Target, a barstar (barnase inhibitor) domain-containing protein: MTELQDEAIRLGQHFLYAHCLAGLTKQQVLATISESFLFPKSLSKNLEALRVCLTETMFKAGPQTGFLVVLEQLPNTQKFDKEARETLLDVFRDAADYWAEKKVPFRVFYSFV

Starting antibody Fv, numbered sequentially along each chain: VH: QVQLQESGPGLVKPSETLSLTCTVSGFSDPLIIIHWVRQAPGKGLEWLGVILTHGRTRYNTPFTSRLTISVDTSKNQFSLKLSSVTAADTAVYYCARSINLAFPHWGQGTLVTVSS VL: EIVLTQSPDFQSVTPKEKVTITCRASQSFDDALHWYQQKPDQSPKLLIKHVSTLVSGIPSRFSGSGSGTDFTLTINSLEAEDAATYYCQQTDTYPYTFGQGTKLEIK

Structure prediction before any mutation:
Amino acid sequence: MTELQDEAIRLGQHFLYAHCLAGLTKQQVLATISESFLFPKSLSKNLEALRVCLTETMFKAGPQTGFLVVLEQLPNTQKFDKEARETLLDVFRDAADYWAEKKVPFRVFYSFV
Amino acid sequence: QVQLQESGPGLVKPSETLSLTCTVSGFSDPLIIIHWVRQAPGKGLEWLGVILTHGRTRYNTPFTSRLTISVDTSKNQFSLKLSSVTAADTAVYYCARSINLAFPHWGQGTLVTVSS
Amino acid sequence: EIVLTQSPDFQSVTPKEKVTITCRASQSFDDALHWYQQKPDQSPKLLIKHVSTLVSGIPSRFSGSGSGTDFTLTINSLEAEDAATYYCQQTDTYPYTFGQGTKLEIK
């Protein structure tokens, strides 16, 4: 984490870091991500809204040099199963594709419990 | 146990800059989210802004031109600077840590009086 | 900006009575509504998070309810130590805002 944070600072990129607590549901994981990225809950309360926040909303904020995203300890439980996890990660893949078209780096690192 | 403690001068002259520090200890989380909240004497609570350990911030709109919140991660210290103060900025200043949008941990607060 | 209006501003209450404090929002939002207790010369203390979730260590006589724009903090069988000012807070939308407070005193 510190090395990735230092790299983002050195490259002038946004460092977007979220760390999940144990036992979270899908909505709680989403809320954790939104709070950690300083996205208002009202604009990021579902996966589609999160996708918009990571793409169109950031694009409207002006030129972007890049993004380094870290999602730590994503749950792997009955409350947050494989499908929920894959659907969440699809949002970040879509964001990476969006920014790739604009020649802006968008790298995602994640770990599971 | 998580502990937060505000420190700084109790008296600041009008037009000068109010400067406070929040020292945070007793946690191992890699990401800490710190808010500054103030309370004028006899008044309610007013949210000033938020900072994460890696430096991202948001400020309450009336303060965007005067307020700077920063962090020194090597010392686990979060700083607040409010420029061009007036008597209206006299308040108890709190730092608080949020977890899942609620604020379970608060410092004890420090009174700052703006007076000649 | 979401304005939170509490009722009543002040209430003098007999021990063991039920106390109800309301918080009305200027705009509807989901469940990012929290309740704090503040005693004189102390920092706020979180009682209830996300409308109805009681914080660990808070007595069970405290409960929360509501949705949309109308939220309620209830103290069943008031204790003398519950004399304090109570605040609701929303963290749904920036800027985060607090209600103006409700001061409870014991008769």
């Amino acid at each position: 984490m510190t090395e990735l944070q230092d790299e983002a600072i050195r490259l002038g990129q946004h460092f977007l870091y979220a760390h999940c607590l144990a036992g979270l549901t899908k909505q709680q994981v989403l809320a954790t991500i939104s709070e950690s990225f300083l996205f208002p809950k009202s604009l990021s309360k579902n996966l589609e809204a999160l996708r918009v926040c990571l793409t169109e909303t950031m694009f409207k904020a002006g030129p972007q040099t890049g993004f380094l995203v870290v999602l730590e300890q994503l749950p792997n439980t009955q409350k947050f199963d494989k499908e929920a996890r894959e659907t969440l990660l699809d949002v970040f893949r879509d964001a990476a594709d969006y920014w790739a078209e604009k020649k802006v780096p968008f790298r995602v690192f994640y770990s599971f419990v | 146990q998580v502990q937060l403690q505000e420190s700084g001068p109790g008296l600041v002259k009008p037009s000068e800059t109010l400067s406070l520090t929040c020292t945070v200890s007793g946690f191992s989380d890699p990401l800490i989210i710190i808010h500054w909240v103030r309370q004028a004497p006899g008044k309610g609570l007013e949210w000033l802004g938020v900072i994460l350990t890696h430096g991202r911030t948001r400020y309450n709109t009336p303060f965007t031109s005067r307020l700077t919140i920063s962090v020194d991660t090597s010392k686990n210290q979060f700083s607040l600077k409010l420029s061009s103060v007036t008597a209206a900025d006299t308040a108890v200043y709190y730092c608080a840590r949020s977890i899942n949008l609620a604020f379970p941990h608060w410092g004890q607060g420090t009174l700052v009086t703006v007076s000649s | 900006e979401i304005v939170l209006t509490q009722s009543p501003d002040f209430q003098s209450v007999t021990p063991k009575e039920k106390v109800t404090i309301t918080c009305r929002a200027s705009q509807s939002f989901d469940d990012a509504l929290h309740w704090y207790q503040q005693k004189p010369d102390q920092s706020p203390k979180l009682l209830i998070k996300h409308v109805s979730t009681l914080v660990s260590g808070i007595p069970s006589r405290f409960s929360g309810s509501g949705s949309g724009t109308d939220f309620t903090l209830t103290i069943n069988s008031l204790e003398a130590e519950d004399a304090a000012t109570y605040y609701c807070q929303q963290t749904d939308t920036y800027p985060y805002t607090f209600g103006q407070g409700t001061k409870l005193e014991i008769k």

However plausible they look, the structures and binding effects described here are computed, not measured.

## Step 1: heavy 58

Q: What does heavy Arg58→Leu, in CDR-H2, do to the starting design?

A: Predicted binding is stronger, and the change is kept. Arginine rests against target Leu38 and hydrogen-bonds to its backbone, whereas leucine only grazes it. Hydrogen bonds from heavy Arg56 to target His14 and from light Asp92 to target Ser42 also disappear. These losses do not explain the gain.

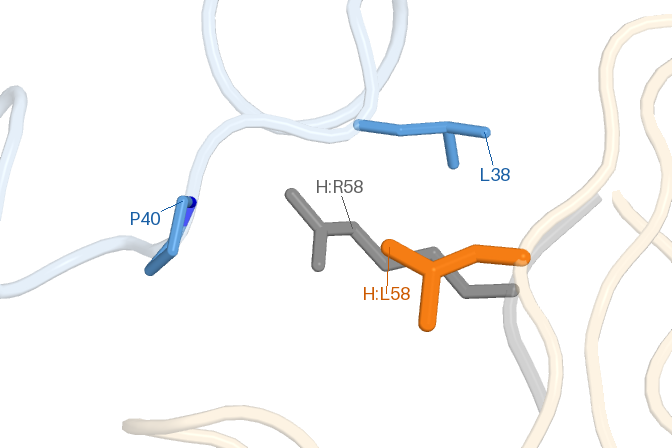
Heavy Arg58→Leu, with the old side chain in gray, the new one in orange, and target Leu38 and Pro40 in blue. Dashes in these pictures mark polar contacts in a single prediction; a bond that most other predictions lack is treated as absent in the text.

## Step 2: light 94

Q: How does light Tyr94→Trp, in CDR-L3, compare with the best design so far?

A: It is computed to be unfavorable, so tyrosine stays. Tyrosine lies against target Leu38 and Pro40. Tryptophan keeps Leu38, reaches Glu35 and hydrogen-bonds to the Phe39 backbone, but leaves Pro40. Aromatic rings pair well with proline, and that fit may matter more than the new contacts.

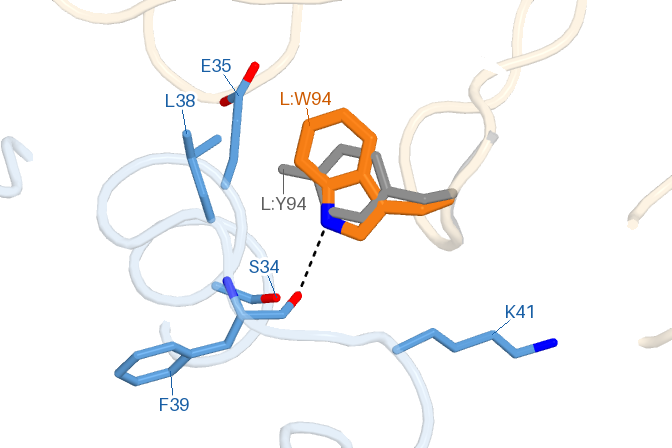
Light Tyr94→Trp near target Glu35, Leu38 and Phe39, with the old binder overlaid on the new pose.

## Step 3: heavy 31

Q: What follows from heavy Leu31→His, in CDR-H1?

A: Predicted binding is weaker, and the change is dropped. Leucine touches target Tyr17 and Ser36. Histidine hydrogen-bonds to Tyr17 and trades Ser36 for target His19, which heavy Pro30 no longer contacts. The added bond apparently does not repay the rearranged packing.

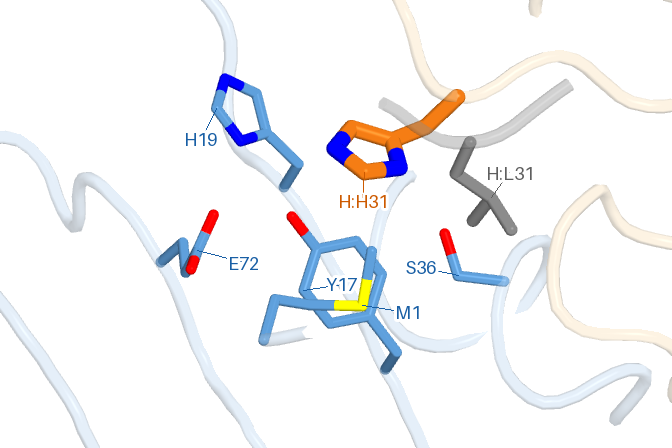
Heavy Leu31→His beside target Tyr17, His19 and Ser36.

## Step 4: heavy 52

Q: In CDR-H2, what is the effect of heavy Leu52→Tyr?

A: This change is computed to be strongly unfavorable and is discarded. Leucine sits against target Leu38, while the tyrosine variant cannot be placed reliably on the target. The ring may be too large for the space.

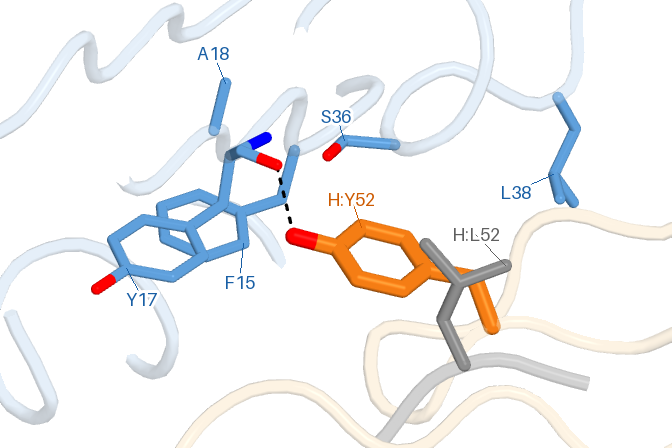
Heavy Leu52→Tyr among target Phe15, Tyr17, Ser36 and Leu38.

## Step 5: heavy 31

Q: Heavy Leu31→Ile moves a side-chain branch closer to the CDR-H1 backbone. What happens?

A: Predicted binding is about the same, and leucine stays. Isoleucine holds target Tyr17 but lets go of Ser36. Meanwhile, heavy Arg56 gains packing with target Phe37 and heavy His54 loses target Gln5. These shifts may roughly cancel.

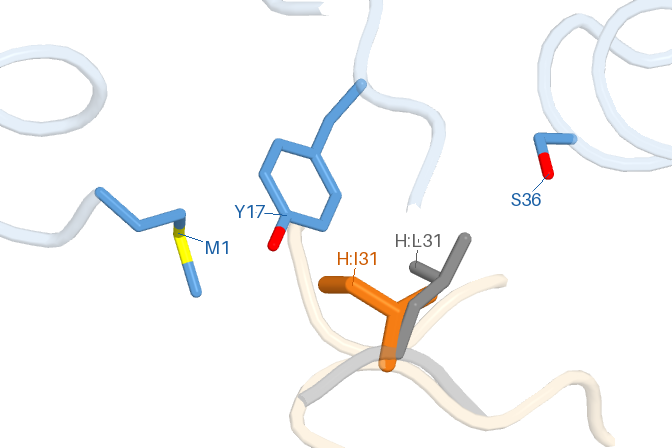
Heavy Leu31→Ile with target Met1, Tyr17 and Ser36.

## Step 6: heavy 56 and 101

Q: How do heavy Arg56→Gly in CDR-H2 and heavy Leu101→Asp in CDR-H3 fare together?

A: Predicted binding is much weaker, and neither is kept. Arginine had touched target Leu16 and Leu38 and bonded to the Phe37 backbone. Leucine had lain against target Glu35 and Lys41, its backbone bonding to Glu35. The variant has no dependable bound structure. Glycine removes a side chain, and aspartate may repel Glu35, but their effects cannot be separated.

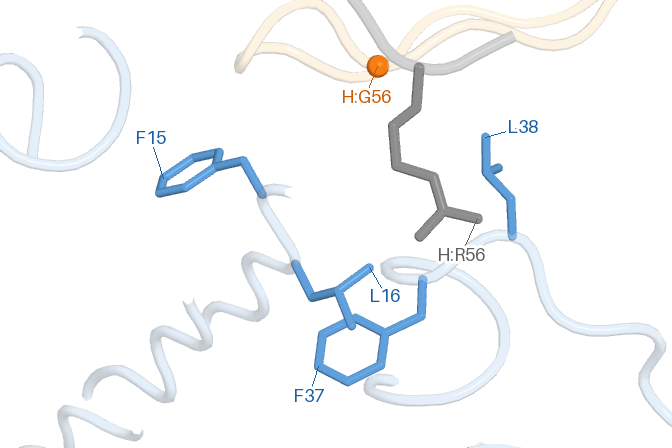
Heavy Arg56→Gly near target Leu16, Phe37 and Leu38.

## Step 7: heavy 30, 54, 99 and 100

Q: What comes of changing all three heavy loops with Pro30→Arg, His54→Leu, Ile99→Thr and Asn100→His?

A: The set is computed to be highly unfavorable and is dropped. Beforehand, heavy Pro30 meets target Tyr17 and His19, and heavy His54 meets target Gln5 and Phe15. Heavy Ile99 skims target Glu35, to which the heavy Asn100 backbone bonds. The variant's placement is too uncertain to give new contacts, and no single change can be blamed.

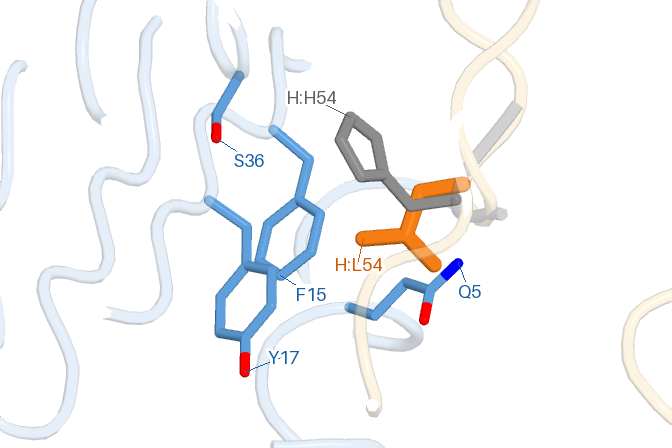
Heavy His54→Leu, overlaid on the earlier pose, with target Gln5, Phe15 and Tyr17.

## Step 8: heavy 54 and 98

Q: What about heavy His54→Trp in CDR-H2 with heavy Ser98→Asn in CDR-H3?

A: With this pair, predicted binding is far weaker, so both are discarded. Histidine had contacted target Gln5 and Phe15, and serine had hydrogen-bonded to target Glu35. No trustworthy complex emerges afterward. Both replacements are larger, so crowding at either site is possible.

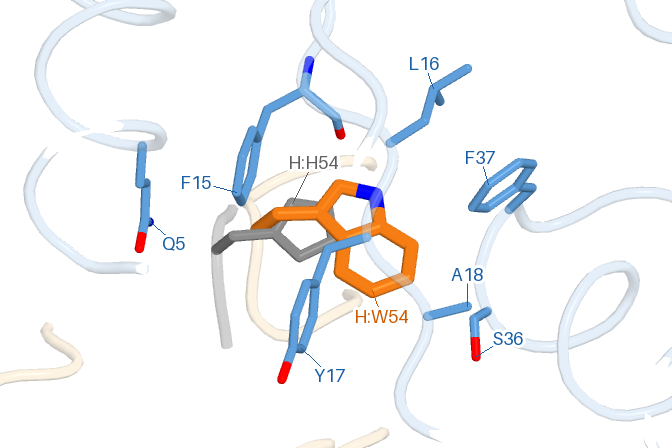
Heavy His54→Trp, superimposed on the earlier pose, beside target Gln5, Phe15 and Tyr17.

## Step 9: heavy 31

Q: Heavy Leu31→Asn puts an amide in CDR-H1. How does it do?

A: It is computed to be unfavorable, and leucine remains. Asparagine touches target Tyr17 and bonds to its backbone, but loses target Ser36. As with histidine, a new hydrogen bond brings no benefit, suggesting that this spot prefers nonpolar packing.

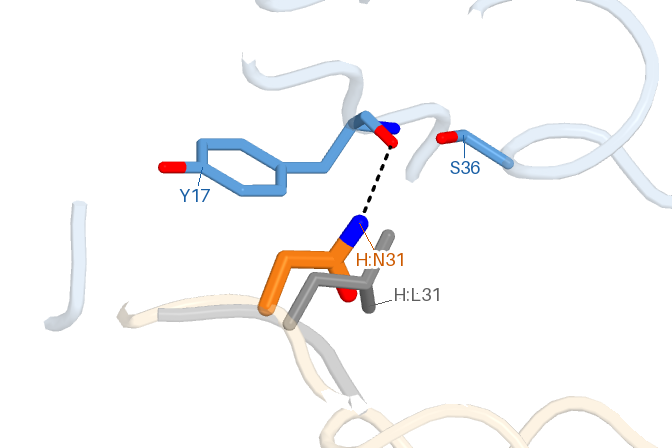
Heavy Leu31→Asn next to target Tyr17 and Ser36.

## Step 10: heavy 30 and 54

Q: What results from heavy Pro30→Lys in CDR-H1 plus heavy His54→Phe in CDR-H2?

A: Predicted binding is stronger, and both join the best design so far. Lysine keeps target Tyr17, gives up His19 and forms a salt bridge with target Glu72. Phenylalanine retains target Gln5 and Phe15 and adds Tyr17. Light Asp92 also regains its backbone bond with target Ser42. The charge pair and the broader aromatic packing could each help, but neither is tested alone.

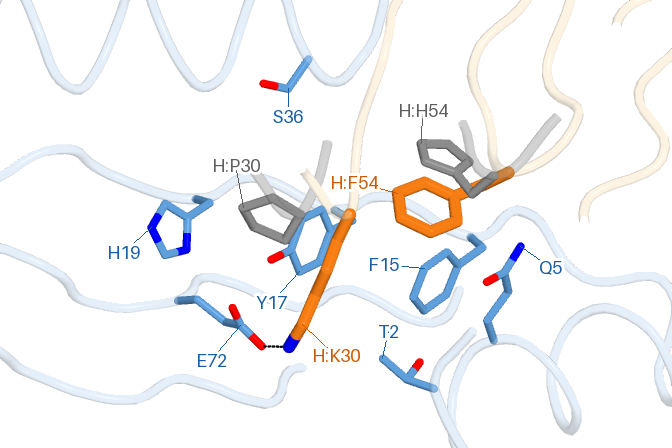
Heavy Pro30→Lys and His54→Phe with target Gln5, Phe15, Tyr17 and Glu72.

## Step 11: heavy 98

Q: What does heavy Ser98→Asn, in CDR-H3, do by itself?

A: It is computed to be very unfavorable, so serine stays. Serine now only brushes target Glu35, yet asparagine leaves the binding arrangement uncertain. A small residue may be needed for fit or loop shape. This change could account for step 8, leaving the effect of heavy Trp54 unknown.

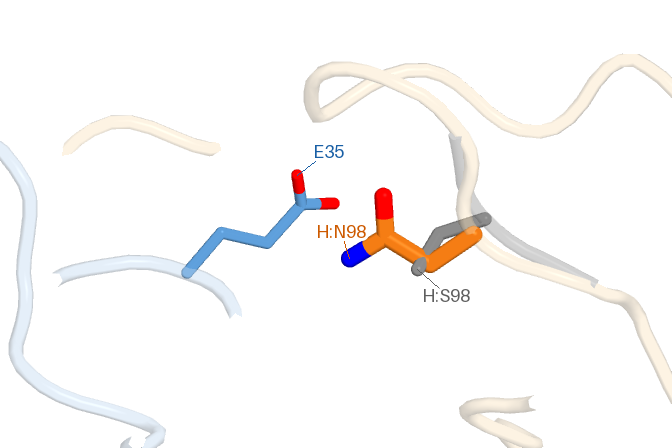
Heavy Ser98→Asn, laid over the earlier pose, near target Glu35.

## Step 12: heavy 100

Q: How does the design respond to heavy Asn100→Asp, in CDR-H3?

A: Predicted binding is much weaker, and the change is rejected. Both residues bond to target Glu35 through their backbone, although heavy Leu58 now loses its packing against target Leu38. Since aspartate closely matches asparagine in shape, the likely cost is a negative charge beside Glu35.

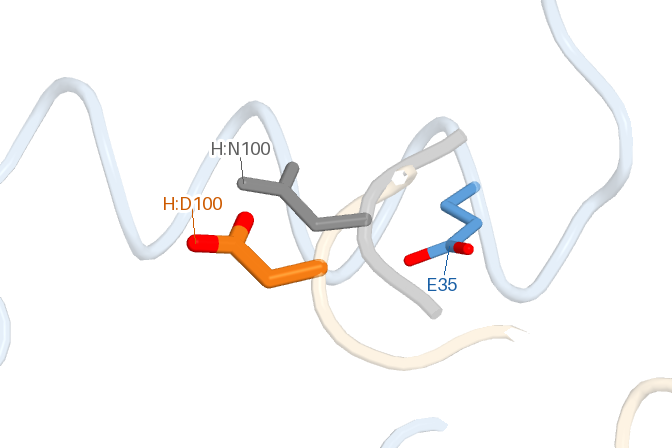
Heavy Asn100→Asp beside target Glu35.

## Step 13: light 93

Q: In CDR-L3, what is the outcome of light Thr93→Ile?

A: The change is computed to be unfavorable, and threonine is retained. Either residue makes only glancing contact with target Ser42. Neighboring light Asp92 exchanges its backbone-to-backbone bond with Ser42 for other hydrogen bonds to that residue. The contacts offer no clear explanation.

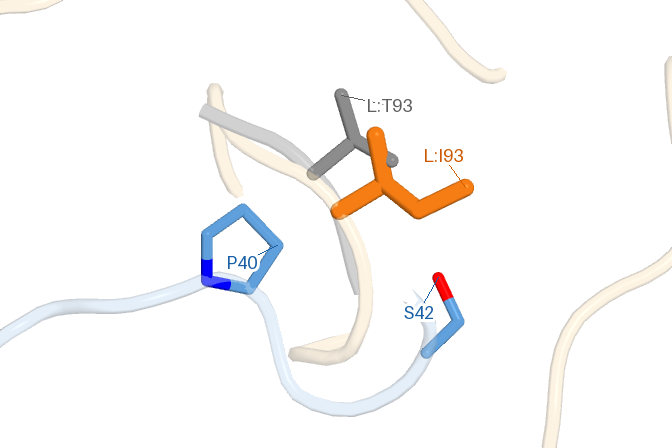
Light Thr93→Ile near target Pro40 and Ser42.

## Step 14: heavy 31

Q: With heavy Lys30 and Phe54 present, what does heavy Leu31→Ile do?

A: This time predicted binding is far weaker, so leucine stays. Isoleucine again keeps target Tyr17 and loses Ser36, and heavy Leu58 comes away from target Leu38. The same change is neutral in step 5. Its new neighbors may tolerate the branching less well, though the contacts hardly explain so large a difference.

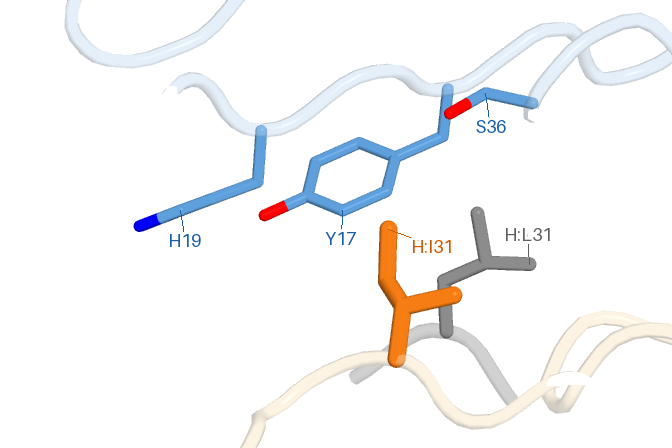
Heavy Leu31→Ile among target Tyr17, His19 and Ser36.

## Step 15: heavy 52

Q: Heavy Leu52→Asn puts an amide in CDR-H2. What follows?

A: It is computed to be favorable and is carried forward. Asparagine preserves leucine's contact with target Leu38 and adds a hydrogen bond to the target Ser36 backbone. Heavy Ile33 now touches Leu38 too, and light Tyr94 bonds to that residue's backbone. Unlike tyrosine, asparagine seems compact enough to supply a polar group without disturbing the packing.

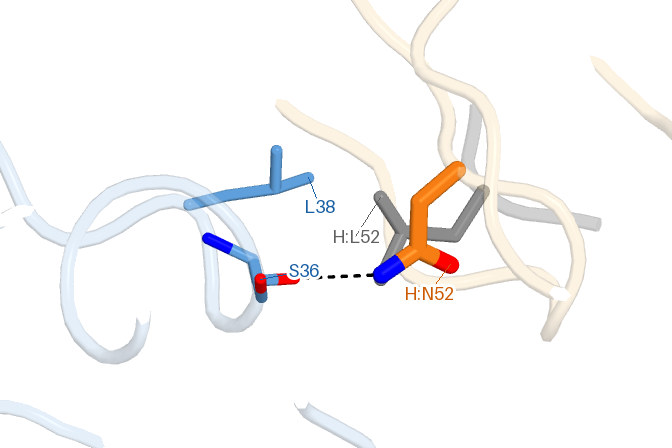
Heavy Leu52→Asn with target Ser36 and Leu38.

## Step 16: light 94

Q: What happens with light Tyr94→Lys, in CDR-L3?

A: Predicted binding is very much weaker, and tyrosine remains. Its side chain covers target Leu38 and Pro40 and bonds to the Leu38 backbone, whereas the lysine variant cannot be positioned with confidence. A flexible, charged chain probably suits this nonpolar patch poorly. Together with the tryptophan result, this points to a specific fit for tyrosine.

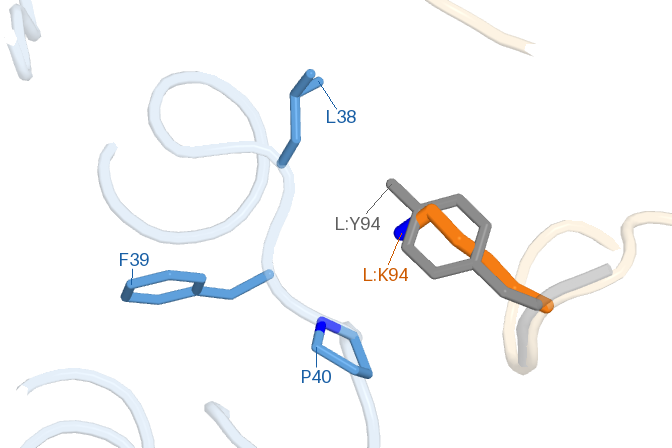
Light Tyr94→Lys beside target Leu38, Phe39 and Pro40.

## Step 17: heavy 56, 58, 99 and 100

Q: How do heavy Arg56→Ser and Leu58→Arg in CDR-H2 fare alongside heavy Ile99→Val and Asn100→His in CDR-H3?

A: Predicted binding is stronger, and all four are kept. Heavy Ser56 still touches target Leu38 but lacks arginine's bond to the target Phe37 backbone. The restored heavy Arg58 bonds to the Leu38 backbone in place of leucine's packing.

Heavy Val99 has no persistent contact, where isoleucine had grazed target Glu35. Heavy His100 bonds to Glu35 through its side chain, replacing asparagine's backbone bond. Glu35 also loses its packing with heavy Ile33 and its bond to the heavy Leu101 backbone.

No single change earns the credit. Heavy His100 also appears in the unfavorable set of step 7, and removing heavy Arg58 helps in step 1, so their value may depend on their surroundings.

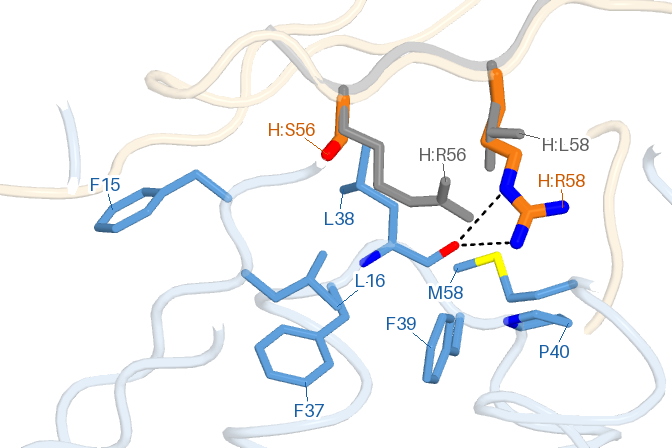
Heavy Arg56→Ser and Leu58→Arg near target Leu16, Phe37, Leu38 and Pro40.

## Step 18: heavy 30

Q: What is the effect of heavy Lys30→Trp, in CDR-H1?

A: It is computed to be unfavorable, so lysine stays. Both side chains lie against target Met1 and Tyr17, but only lysine forms a salt bridge with target Glu72. Losing that charge pair is the likely cost.

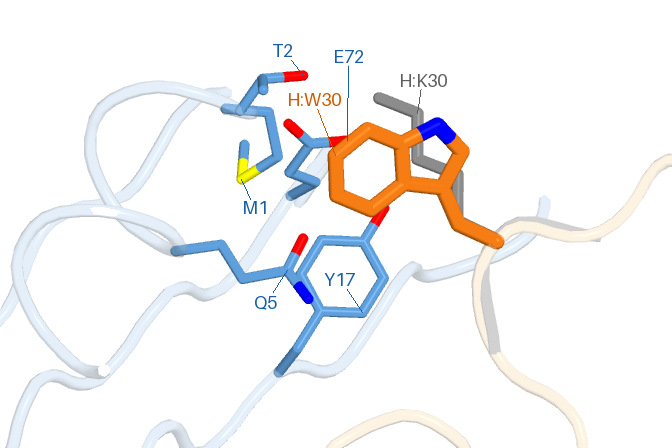
Heavy Lys30→Trp with target Met1, Tyr17 and Glu72.

## The resulting design

The best design overall comes from step 17: VH: QVQLQESGPGLVKPSETLSLTCTVSGFSDKLIIIHWVRQAPGKGLEWLGVINTFGSTRYNTPFTSRLTISVDTSKNQFSLKLSSVTAADTAVYYCARSVHLAFPHWGQGTLVTVSS VL: EIVLTQSPDFQSVTPKEKVTITCRASQSFDDALHWYQQKPDQSPKLLIKHVSTLVSGIPSRFSGSGSGTDFTLTINSLEAEDAATYYCQQTDTYPYTFGQGTKLEIK

Its predicted binding is far stronger than that of the starting design, and its interface is modelled with confidence. It carries heavy Pro30→Lys, Leu52→Asn, His54→Phe, Arg56→Ser, Ile99→Val and Asn100→His. Heavy position 58 is back to arginine, and the light chain is unchanged.

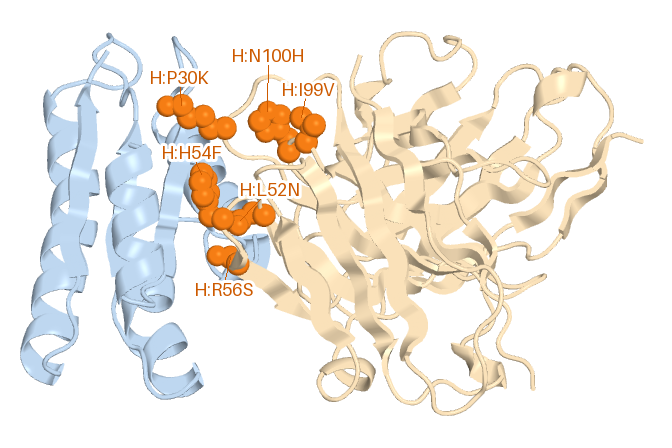
The whole final complex, with the target in pale blue, the binder in pale orange and the side chains that differ from the start as orange spheres.

## What this target wants

Around target Phe15 and Tyr17, the predictions favor aromatic and nonpolar packing from heavy Phe54 and Leu31, with a positive heavy Lys30 reaching target Glu72.

Along target Ser36 to Pro40, they favor close packing combined with hydrogen bonds to the backbone. Heavy Ile33, Val50 and Ser56 surround target Leu38, heavy Arg58 bonds to its backbone, and compact heavy Asn52 and aromatic light Tyr94 supply both kinds of contact.

At target Glu35, the favored design keeps heavy Ser98 small, offers a hydrogen bond from heavy His100 and packs with heavy Leu101. Nearby, acidic light Asp31 pairs with target Lys41, while light Asp92 and Thr93 hydrogen-bond to target Ser42.

The predictions argue against negative charge beside target Glu35, bulky rings at heavy 30 or 52, enlarging heavy Ser98, and the tested replacements of heavy Leu31, light Thr93 and light Tyr94. They tend to favor an added hydrogen bond when the existing packing survives.